Nanobody variants against a putative bacterial pterin-4-alpha-carbinolamine dehydratase

The target, a putative pterin-4-alpha-carbinolamine dehydratase from bacteria: MGTGTHQPLTSQRCEACRRDSPRVTADEVSALKPQIPGWELLERDGVDRLEREYKFRDFASALAFTNRIGELAEGEGHHPRVVTEWGKVGVAWWTHKIRGLHRNDFIMAAKTDEIADQLYP

The starting nanobody, numbered sequentially along its chain: QVQLVETGGGLVQAGGSLRLSCATSGFDFSLFINGWYRQAPGKERELVASIYPLGFTNYADSVKGRFTISRDNAKNTISLEMNSLKPDDTAVYYCNIQSIFPEGKDNWGQGTQVTVSS

Every structure and effect on binding here comes from computer prediction, so each is a reasonable guess rather than a measurement.

1. With the starting nanobody as our template, we put glutamate in place of Tyr52, valine in place of Ser99, tryptophan in place of Phe101 and aspartate in place of Asn107. This is expected to hurt badly, and the variant has no reliable placement on the target. In the template, Tyr52 in CDR2 hydrogen-bonds to the target's Asp58, which glutamate could repel. In CDR3, Ser99 bonds to the backbone of the target's Leu119, Phe101 sits among hydrophobic target residues, and Asn107 only grazes the target's Pro121. We cannot tell which substitution matters most.

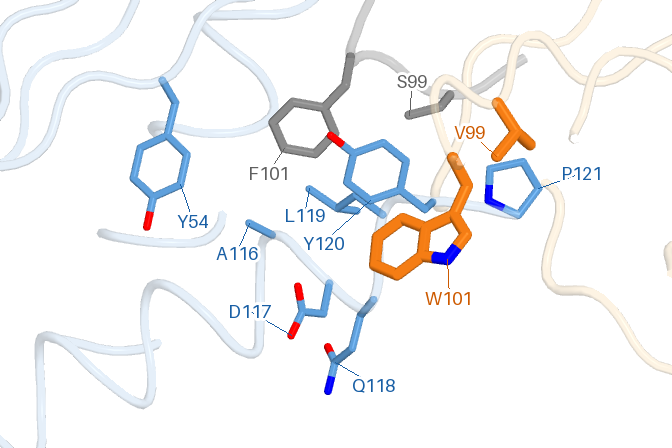
Tryptophan in place of Phe101 and valine in place of Ser99, overlaid on the template's pose near target Tyr54 and Ala116 through Pro121, with old side chains gray, new ones orange and the target blue. These views use one predicted model apiece and draw its polar contacts as dashes; the discussion ignores those that don't recur across predictions.

2. Now take phenylalanine in place of Tyr52, alone. We expect it to hurt severely. Tyr52 rests against the target's Asp58 and Ala60, and without its hydroxyl the nanobody cannot be placed with confidence. Since the ring is still there, the hydrogen bond to Asp58 is the likely missing piece.

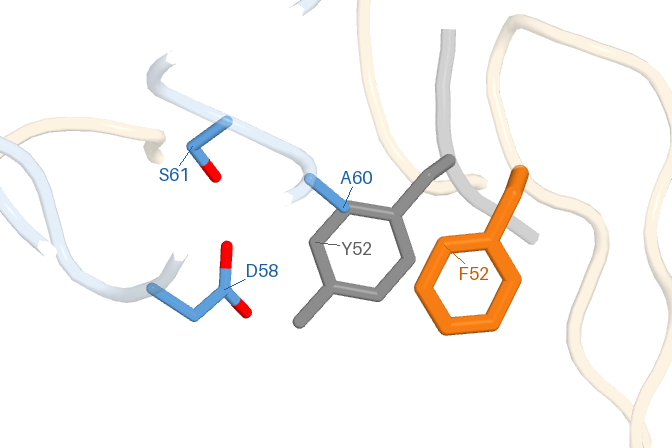
Phenylalanine in place of Tyr52, with target Asp58, Ala60 and Ser61.

3. Leucine in place of Phe101 is expected to help. The phenylalanine touches the target's Tyr54, Phe56, Phe65, Ala116, Leu119 and Tyr120. Leucine keeps Phe56, Leu119 and Tyr120, and its backbone gains a hydrogen bond to the target's Arg57. Elsewhere, the nanobody's Val2 picks up target Pro121, while its Leu31 loses target Leu119 and its Glu103 loses target Tyr120. A smaller hydrophobic side chain may let CDR3 settle more comfortably, even though it touches less. This variant becomes the template.

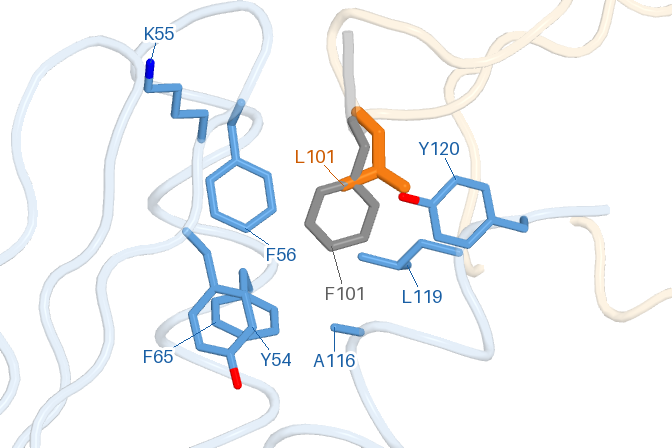
Leucine in place of Phe101, with target Tyr54, Phe56, Phe65, Ala116, Leu119 and Tyr120.

4. Next come asparagine in place of Asp28, valine in place of Phe32, and glycine in place of both Tyr52 and Ser99. Together they are expected to hurt a great deal, and no dependable complex emerges. Asp28 has no lasting contact, but Phe32, in CDR1, lies against the target's Leu119 and Pro121. The variant shrinks that side chain and removes the hydroxyls at 52 and 99, so there are several plausible causes.

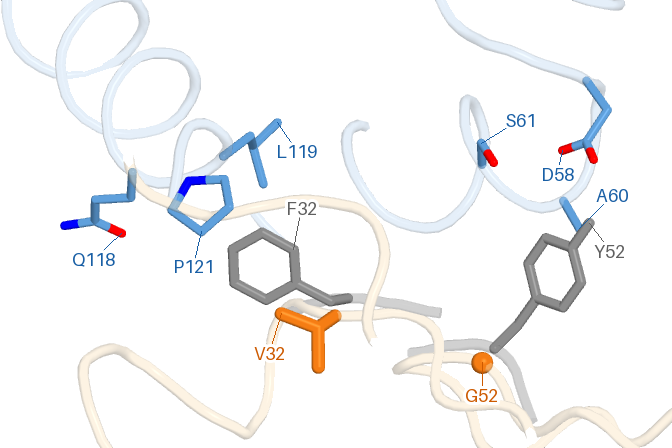
Glycine in place of Tyr52 and valine in place of Phe32, overlaid on the template's pose near target Asp58, Ala60, Leu119 and Pro121.

5. This variant has proline in place of Ile33, glycine in place of Tyr52, phenylalanine in place of Leu54 and valine in place of Pro102. Our expectation is that it hurts heavily. In the template, Leu54 leans on the target helix at Leu63, Ala64 and Asn67, Pro102 covers target Lys55 and Phe56, and Ile33 sits at the fringe. The variant's binding mode is uncertain. Losing Tyr52 might be enough, though the others could contribute.

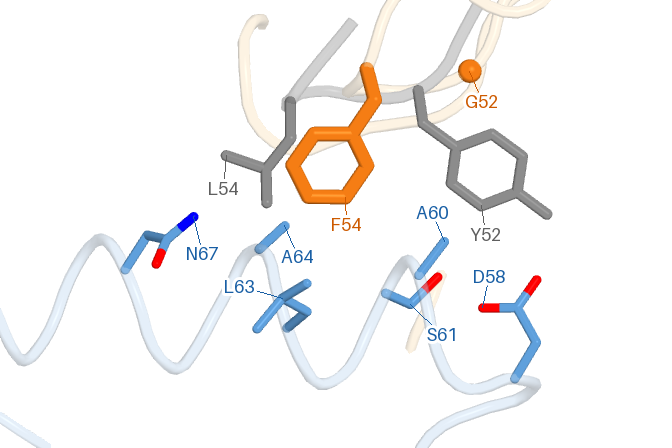
Phenylalanine in place of Leu54 and glycine in place of Tyr52, with target Asp58, Ala60, Leu63, Ala64 and Asn67.

6. Consider threonine in place of Leu31, glycine in place of Pro53, isoleucine in place of Leu101 and glycine in place of Pro102. The set is expected to hurt considerably, leaving the pose unresolved. In the template, Leu31 meets the target's Arg68 and Pro53 meets its Ala64. Trading prolines for glycines removes contact surface and probably loosens both CDR2 and CDR3, but we cannot separate that from the changes at 31 and 101.

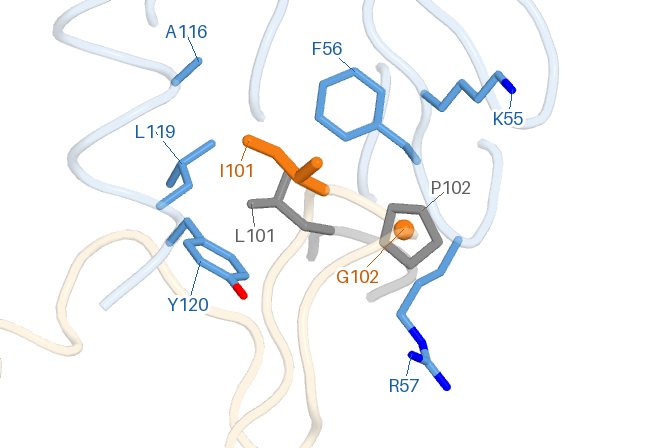
Isoleucine in place of Leu101 and glycine in place of Pro102, with target Lys55, Phe56, Arg57, Leu119 and Tyr120.

7. Here we have phenylalanine in place of Pro53, isoleucine in place of the nanobody's Phe56, aspartate in place of Ser99 and glutamine in place of Ile100. Expect this to hurt badly. The template's Ile100 nestles against the target's Phe56, Ser61 and Leu119 and pairs backbone to backbone with its Arg57. Polar glutamine may suit that largely greasy spot poorly. The CDR2 substitutions also alter residues facing the target's Ala60, Leu63 and Ala64, and with no trustworthy pose the cause stays open.

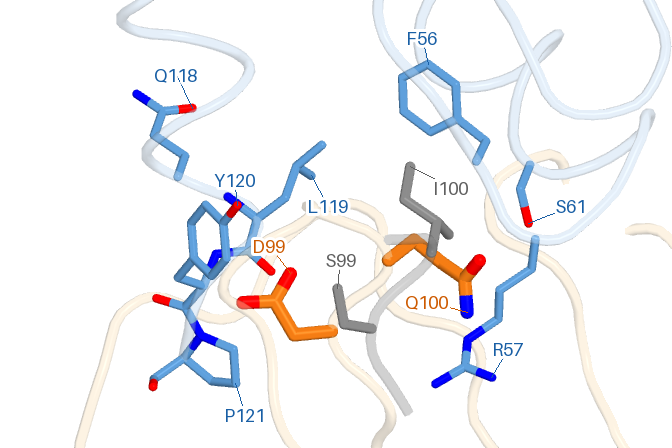
Glutamine in place of Ile100 and aspartate in place of Ser99, overlaid on the template's pose near target Phe56, Arg57, Ser61 and Leu119.

8. Arginine in place of Ile33 is expected to hurt greatly, and the nanobody no longer docks convincingly. Ile33 only brushes the target's Arg57 and Ser61, so lost contacts hardly explain this. Perhaps a long, positive side chain has no room beside Arg57, or perhaps the isoleucine supports the nanobody's own loops.

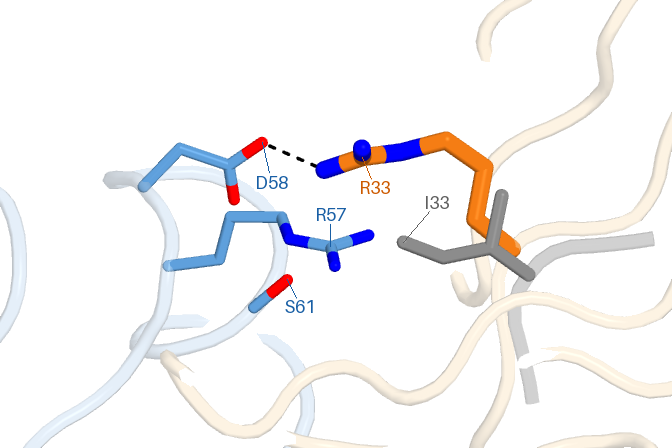
Arginine in place of Ile33, with target Arg57, Asp58 and Ser61.

9. With tyrosine in place of Leu31, we expect essentially no difference. Leucine touches the target's Arg68, and tyrosine keeps that contact while reaching the target's Leu119. There seems to be room for a ring here, but the added contact brings no predicted gain, and the template keeps its leucine.

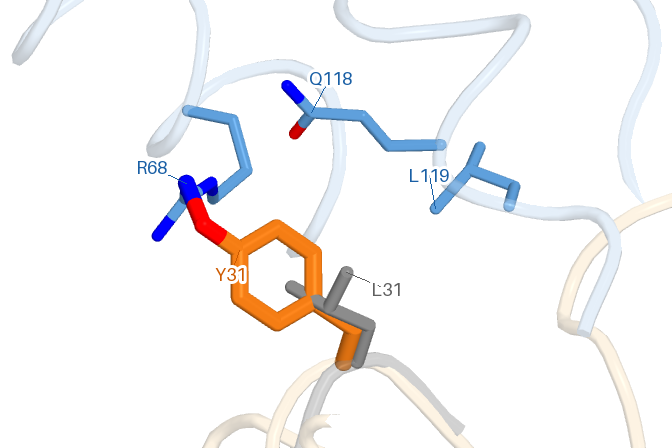
Tyrosine in place of Leu31, with target Arg68, Gln118 and Leu119.

10. Now we combine histidine in place of Leu31, tyrosine in place of Pro53, tryptophan in place of Gln98 and tyrosine in place of Leu101. The combination is expected to hurt severely. The template's Gln98 lies along the target's Arg57, and its Pro53 and Leu101 also sit directly against the target. Larger rings may crowd these sites, although the variant gives no reliable structure in which to check.

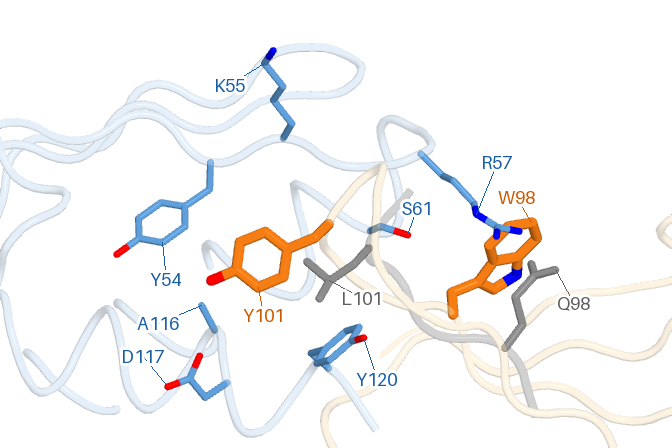
Tyrosine in place of Leu101 and tryptophan in place of Gln98, with target Tyr54, Lys55, Arg57, Ala116 and Tyr120.

11. On its own, tyrosine in place of Leu54 is expected to hurt a great deal. Leucine fits against the target's Leu63, Ala64 and Asn67, whereas the tyrosine variant finds no settled position. That helical face may need a compact aliphatic side chain, which would also fit the result for variant 5, with phenylalanine here.

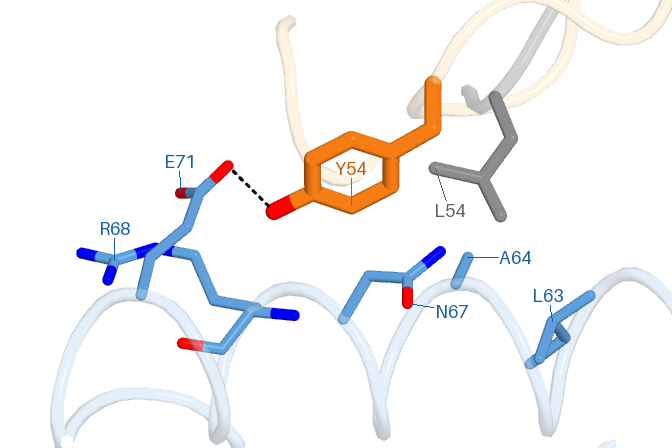
Tyrosine in place of Leu54, with target Leu63, Ala64, Asn67, Arg68 and Glu71.

12. What about proline in place of Phe32? We expect it to hurt badly, and the modelled docking becomes unreliable. Proline lacks the ring's reach toward the target's Leu119 and Pro121, and it also constrains the CDR1 backbone. Either could be responsible.

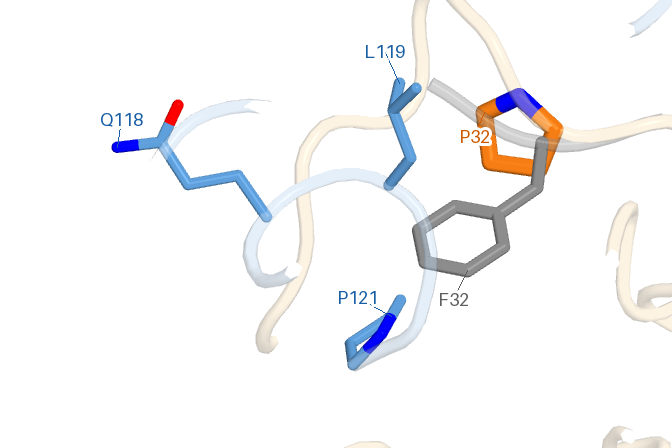
Proline in place of Phe32, with target Gln118, Leu119 and Pro121.

13. This variant carries aspartate in place of Phe32, lysine in place of Ile33, asparagine in place of Ser99 and glycine in place of Pro102. It is expected to hurt heavily, with no credible pose. Charges replace hydrophobic CDR1 residues, while CDR3 loses the serine that bonds to target Leu119 and the proline that covers target Lys55 and Phe56. Positions 32 and 33 have already proved sensitive individually, so the damage may well be shared.

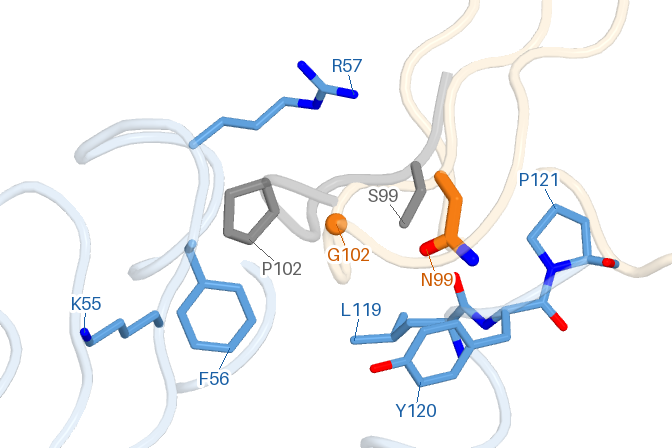
Glycine in place of Pro102 and asparagine in place of Ser99, overlaid on the template's pose near target Lys55, Phe56, Arg57 and Leu119.

14. We turn to phenylalanine in place of Tyr52, leucine in place of Pro53, serine in place of Pro102 and tyrosine in place of Gly104. These are expected to hurt substantially, and the arrangement of the complex is left in doubt. In the template, the backbone of Gly104 hydrogen-bonds to the target's Arg57, and a large side chain could disturb that. But phenylalanine at 52 was very costly alone, so we learn little about the other substitutions.

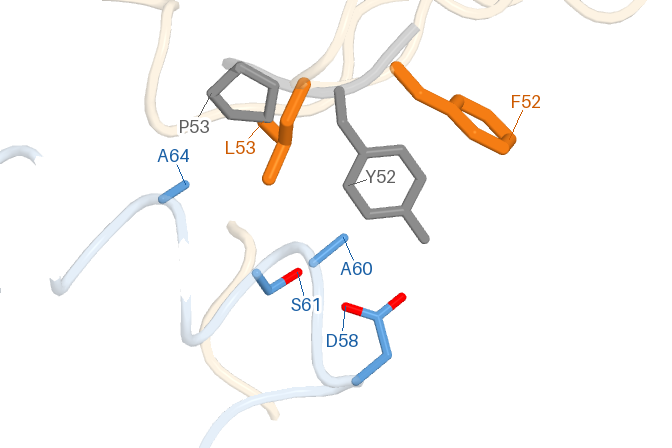
Phenylalanine in place of Tyr52 and leucine in place of Pro53, with target Asp58, Ala60, Ser61 and Ala64.

15. Take asparagine in place of Asp28, tryptophan in place of Leu31, tyrosine in place of the nanobody's Phe56 and arginine in place of Gln98. This set is expected to help. Trp31 keeps the contact with the target's Arg68 and extends to its Gln118, plausibly because a broad ring lies well against long side chains. Asn28, like the aspartate, has no stable partner, and Tyr56 only skims the target's Ala60 and Leu63, which phenylalanine touched more fully. Arg98 still lies against the target's Arg57, now bringing like charges together. The contacts do not clearly explain the gain, and no single substitution can take the credit. All four go into the new template.

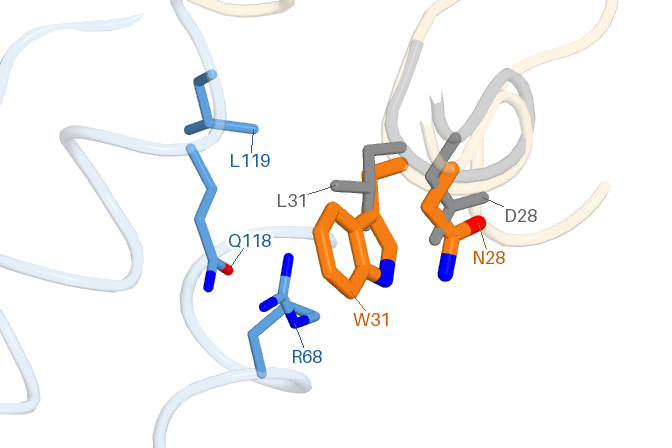
Tryptophan in place of Leu31 and asparagine in place of Asp28, with target Arg68, Gln118 and Leu119.

16. Alanine in place of Phe32 is expected to hurt greatly. The ring's contacts with the target's Leu119 and Pro121 vanish, as do Val2's contact with Pro121 and Ser99's hydrogen bond to the Leu119 backbone. The nanobody's Asn28 now bonds to the backbone of target Gln118, and its Trp31 reaches target Ala64 and Phe65, apparently without compensating. As the proline variant also suggested, Phe32 probably anchors the target's C-terminal end.

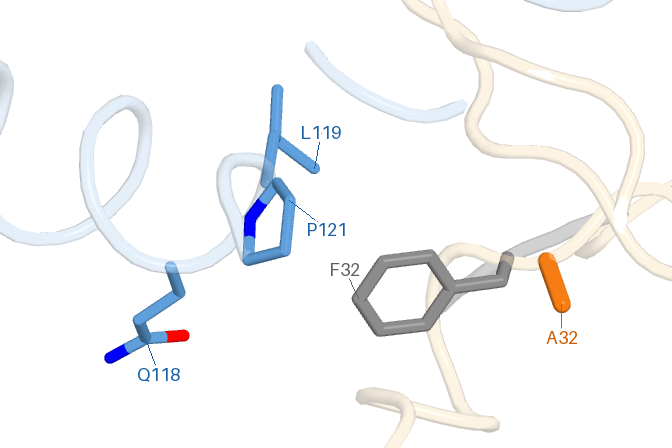
Alanine in place of Phe32, with target Gln118, Leu119 and Pro121.

17. With tryptophan in place of Leu101, the expectation is that it hurts severely. Tryptophan keeps leucine's contacts, adds the target's Tyr54 and Ala116, and hydrogen-bonds to the backbones of target Ala116 and Leu119. The nanobody's Trp31 also gains target Leu119. So the contacts do not account for the result. Leucine also did better than phenylalanine here, which suggests that a large ring fits only at some cost in strain.

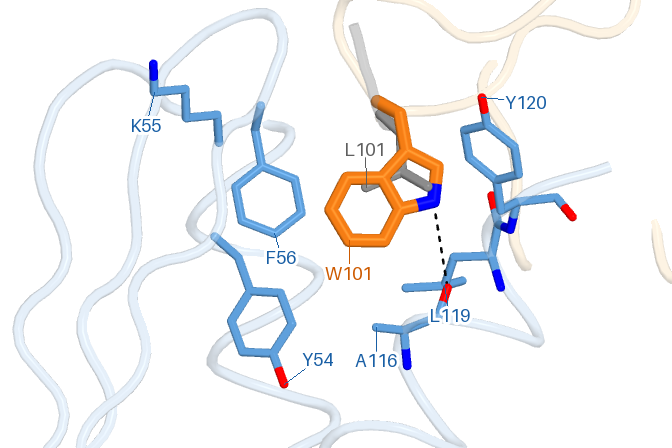
Tryptophan in place of Leu101, with target Tyr54, Lys55, Phe56, Ala116, Leu119 and Tyr120.

18. Next we have leucine in place of both Phe32 and Ile33, and arginine in place of both Tyr52 and Tyr56. We expect this to hurt badly. Arginine at 52 might in principle pair with the target's Asp58, but no convincing complex appears. The variant gives up the rings at 32 and 52, both sensitive positions, along with light contacts at 33 and 56, so we cannot isolate a cause.

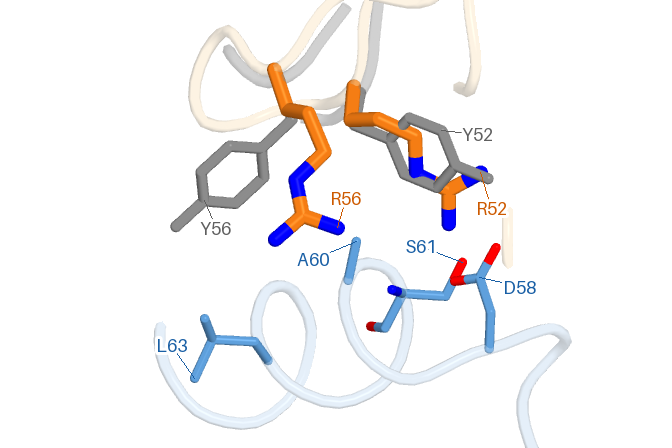
Arginine in place of both Tyr52 and Tyr56, overlaid on the template's pose near target Asp58, Ala60, Ser61 and Leu63.

19. Arginine in place of Ser99 is expected to hurt a great deal, leaving the nanobody without a well-defined pose. Serine bonds through its backbone to the target's Arg57 and through its hydroxyl to the backbone of the target's Leu119. Arginine is probably too long to make that close link. The variants with valine, glycine, aspartate or asparagine here also fared poorly, although each carried other changes.

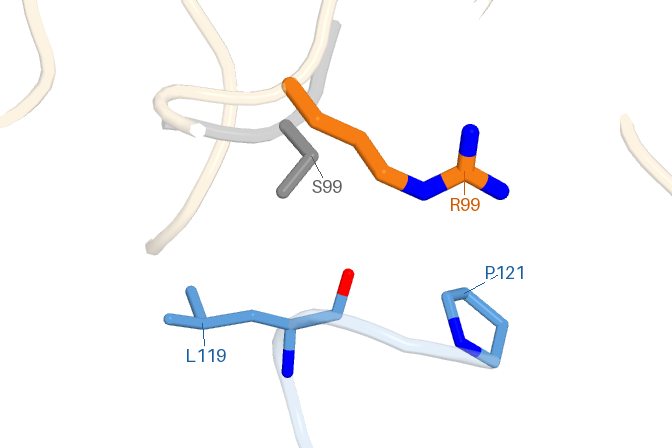
Arginine in place of Ser99, with target Leu119 and Pro121.

The best design overall is variant 15, which differs from the start by Asn28, Trp31, Tyr56, Arg98 and Leu101. It is predicted to bind far better than the starting nanobody, with moderate confidence in the modelled interface.

Its sequence: QVQLVETGGGLVQAGGSLRLSCATSGFNFSWFINGWYRQAPGKERELVASIYPLGYTNYADSVKGRFTISRDNAKNTISLEMNSLKPDDTAVYYCNIRSILPEGKDNWGQGTQVTVSS

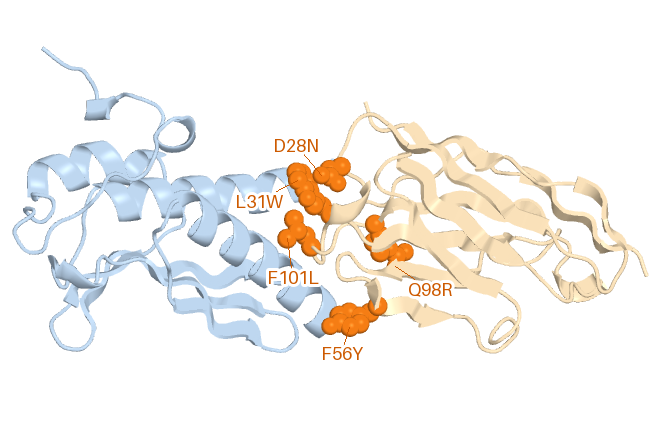
The whole final complex, with the target pale blue, the nanobody pale orange and the side chains that differ from the start as orange spheres.

So what does this target want? The predictions favor a CDR3 whose backbone hydrogen-bonds to the target's Arg57, here through Ser99, Ile100, Leu101 and Gly104. They favor a small hydroxyl side chain at 99 to reach the backbone of target Leu119, and leucine at 101 against target Phe56, Leu119 and Tyr120. Ile100 and Pro102 complete that hydrophobic patch, though neither was changed alone.

In CDR1, the predictions favor phenylalanine at 32 against target Leu119 and Pro121, and keeping isoleucine at 33. Position 31, beside target Arg68, is more forgiving and can take a large ring. In CDR2, they favor tyrosine at 52, with its hydroxyl for target Asp58, and the compact Pro53 and Leu54 against the target helix around Ala64.

They argue against removing that hydroxyl, shrinking Phe32, putting arginine at 33 or 99, and placing bulky rings at 54 or 101. On this surface, added contacts alone do not mean better predicted binding, and the fit of each side chain appears to matter more.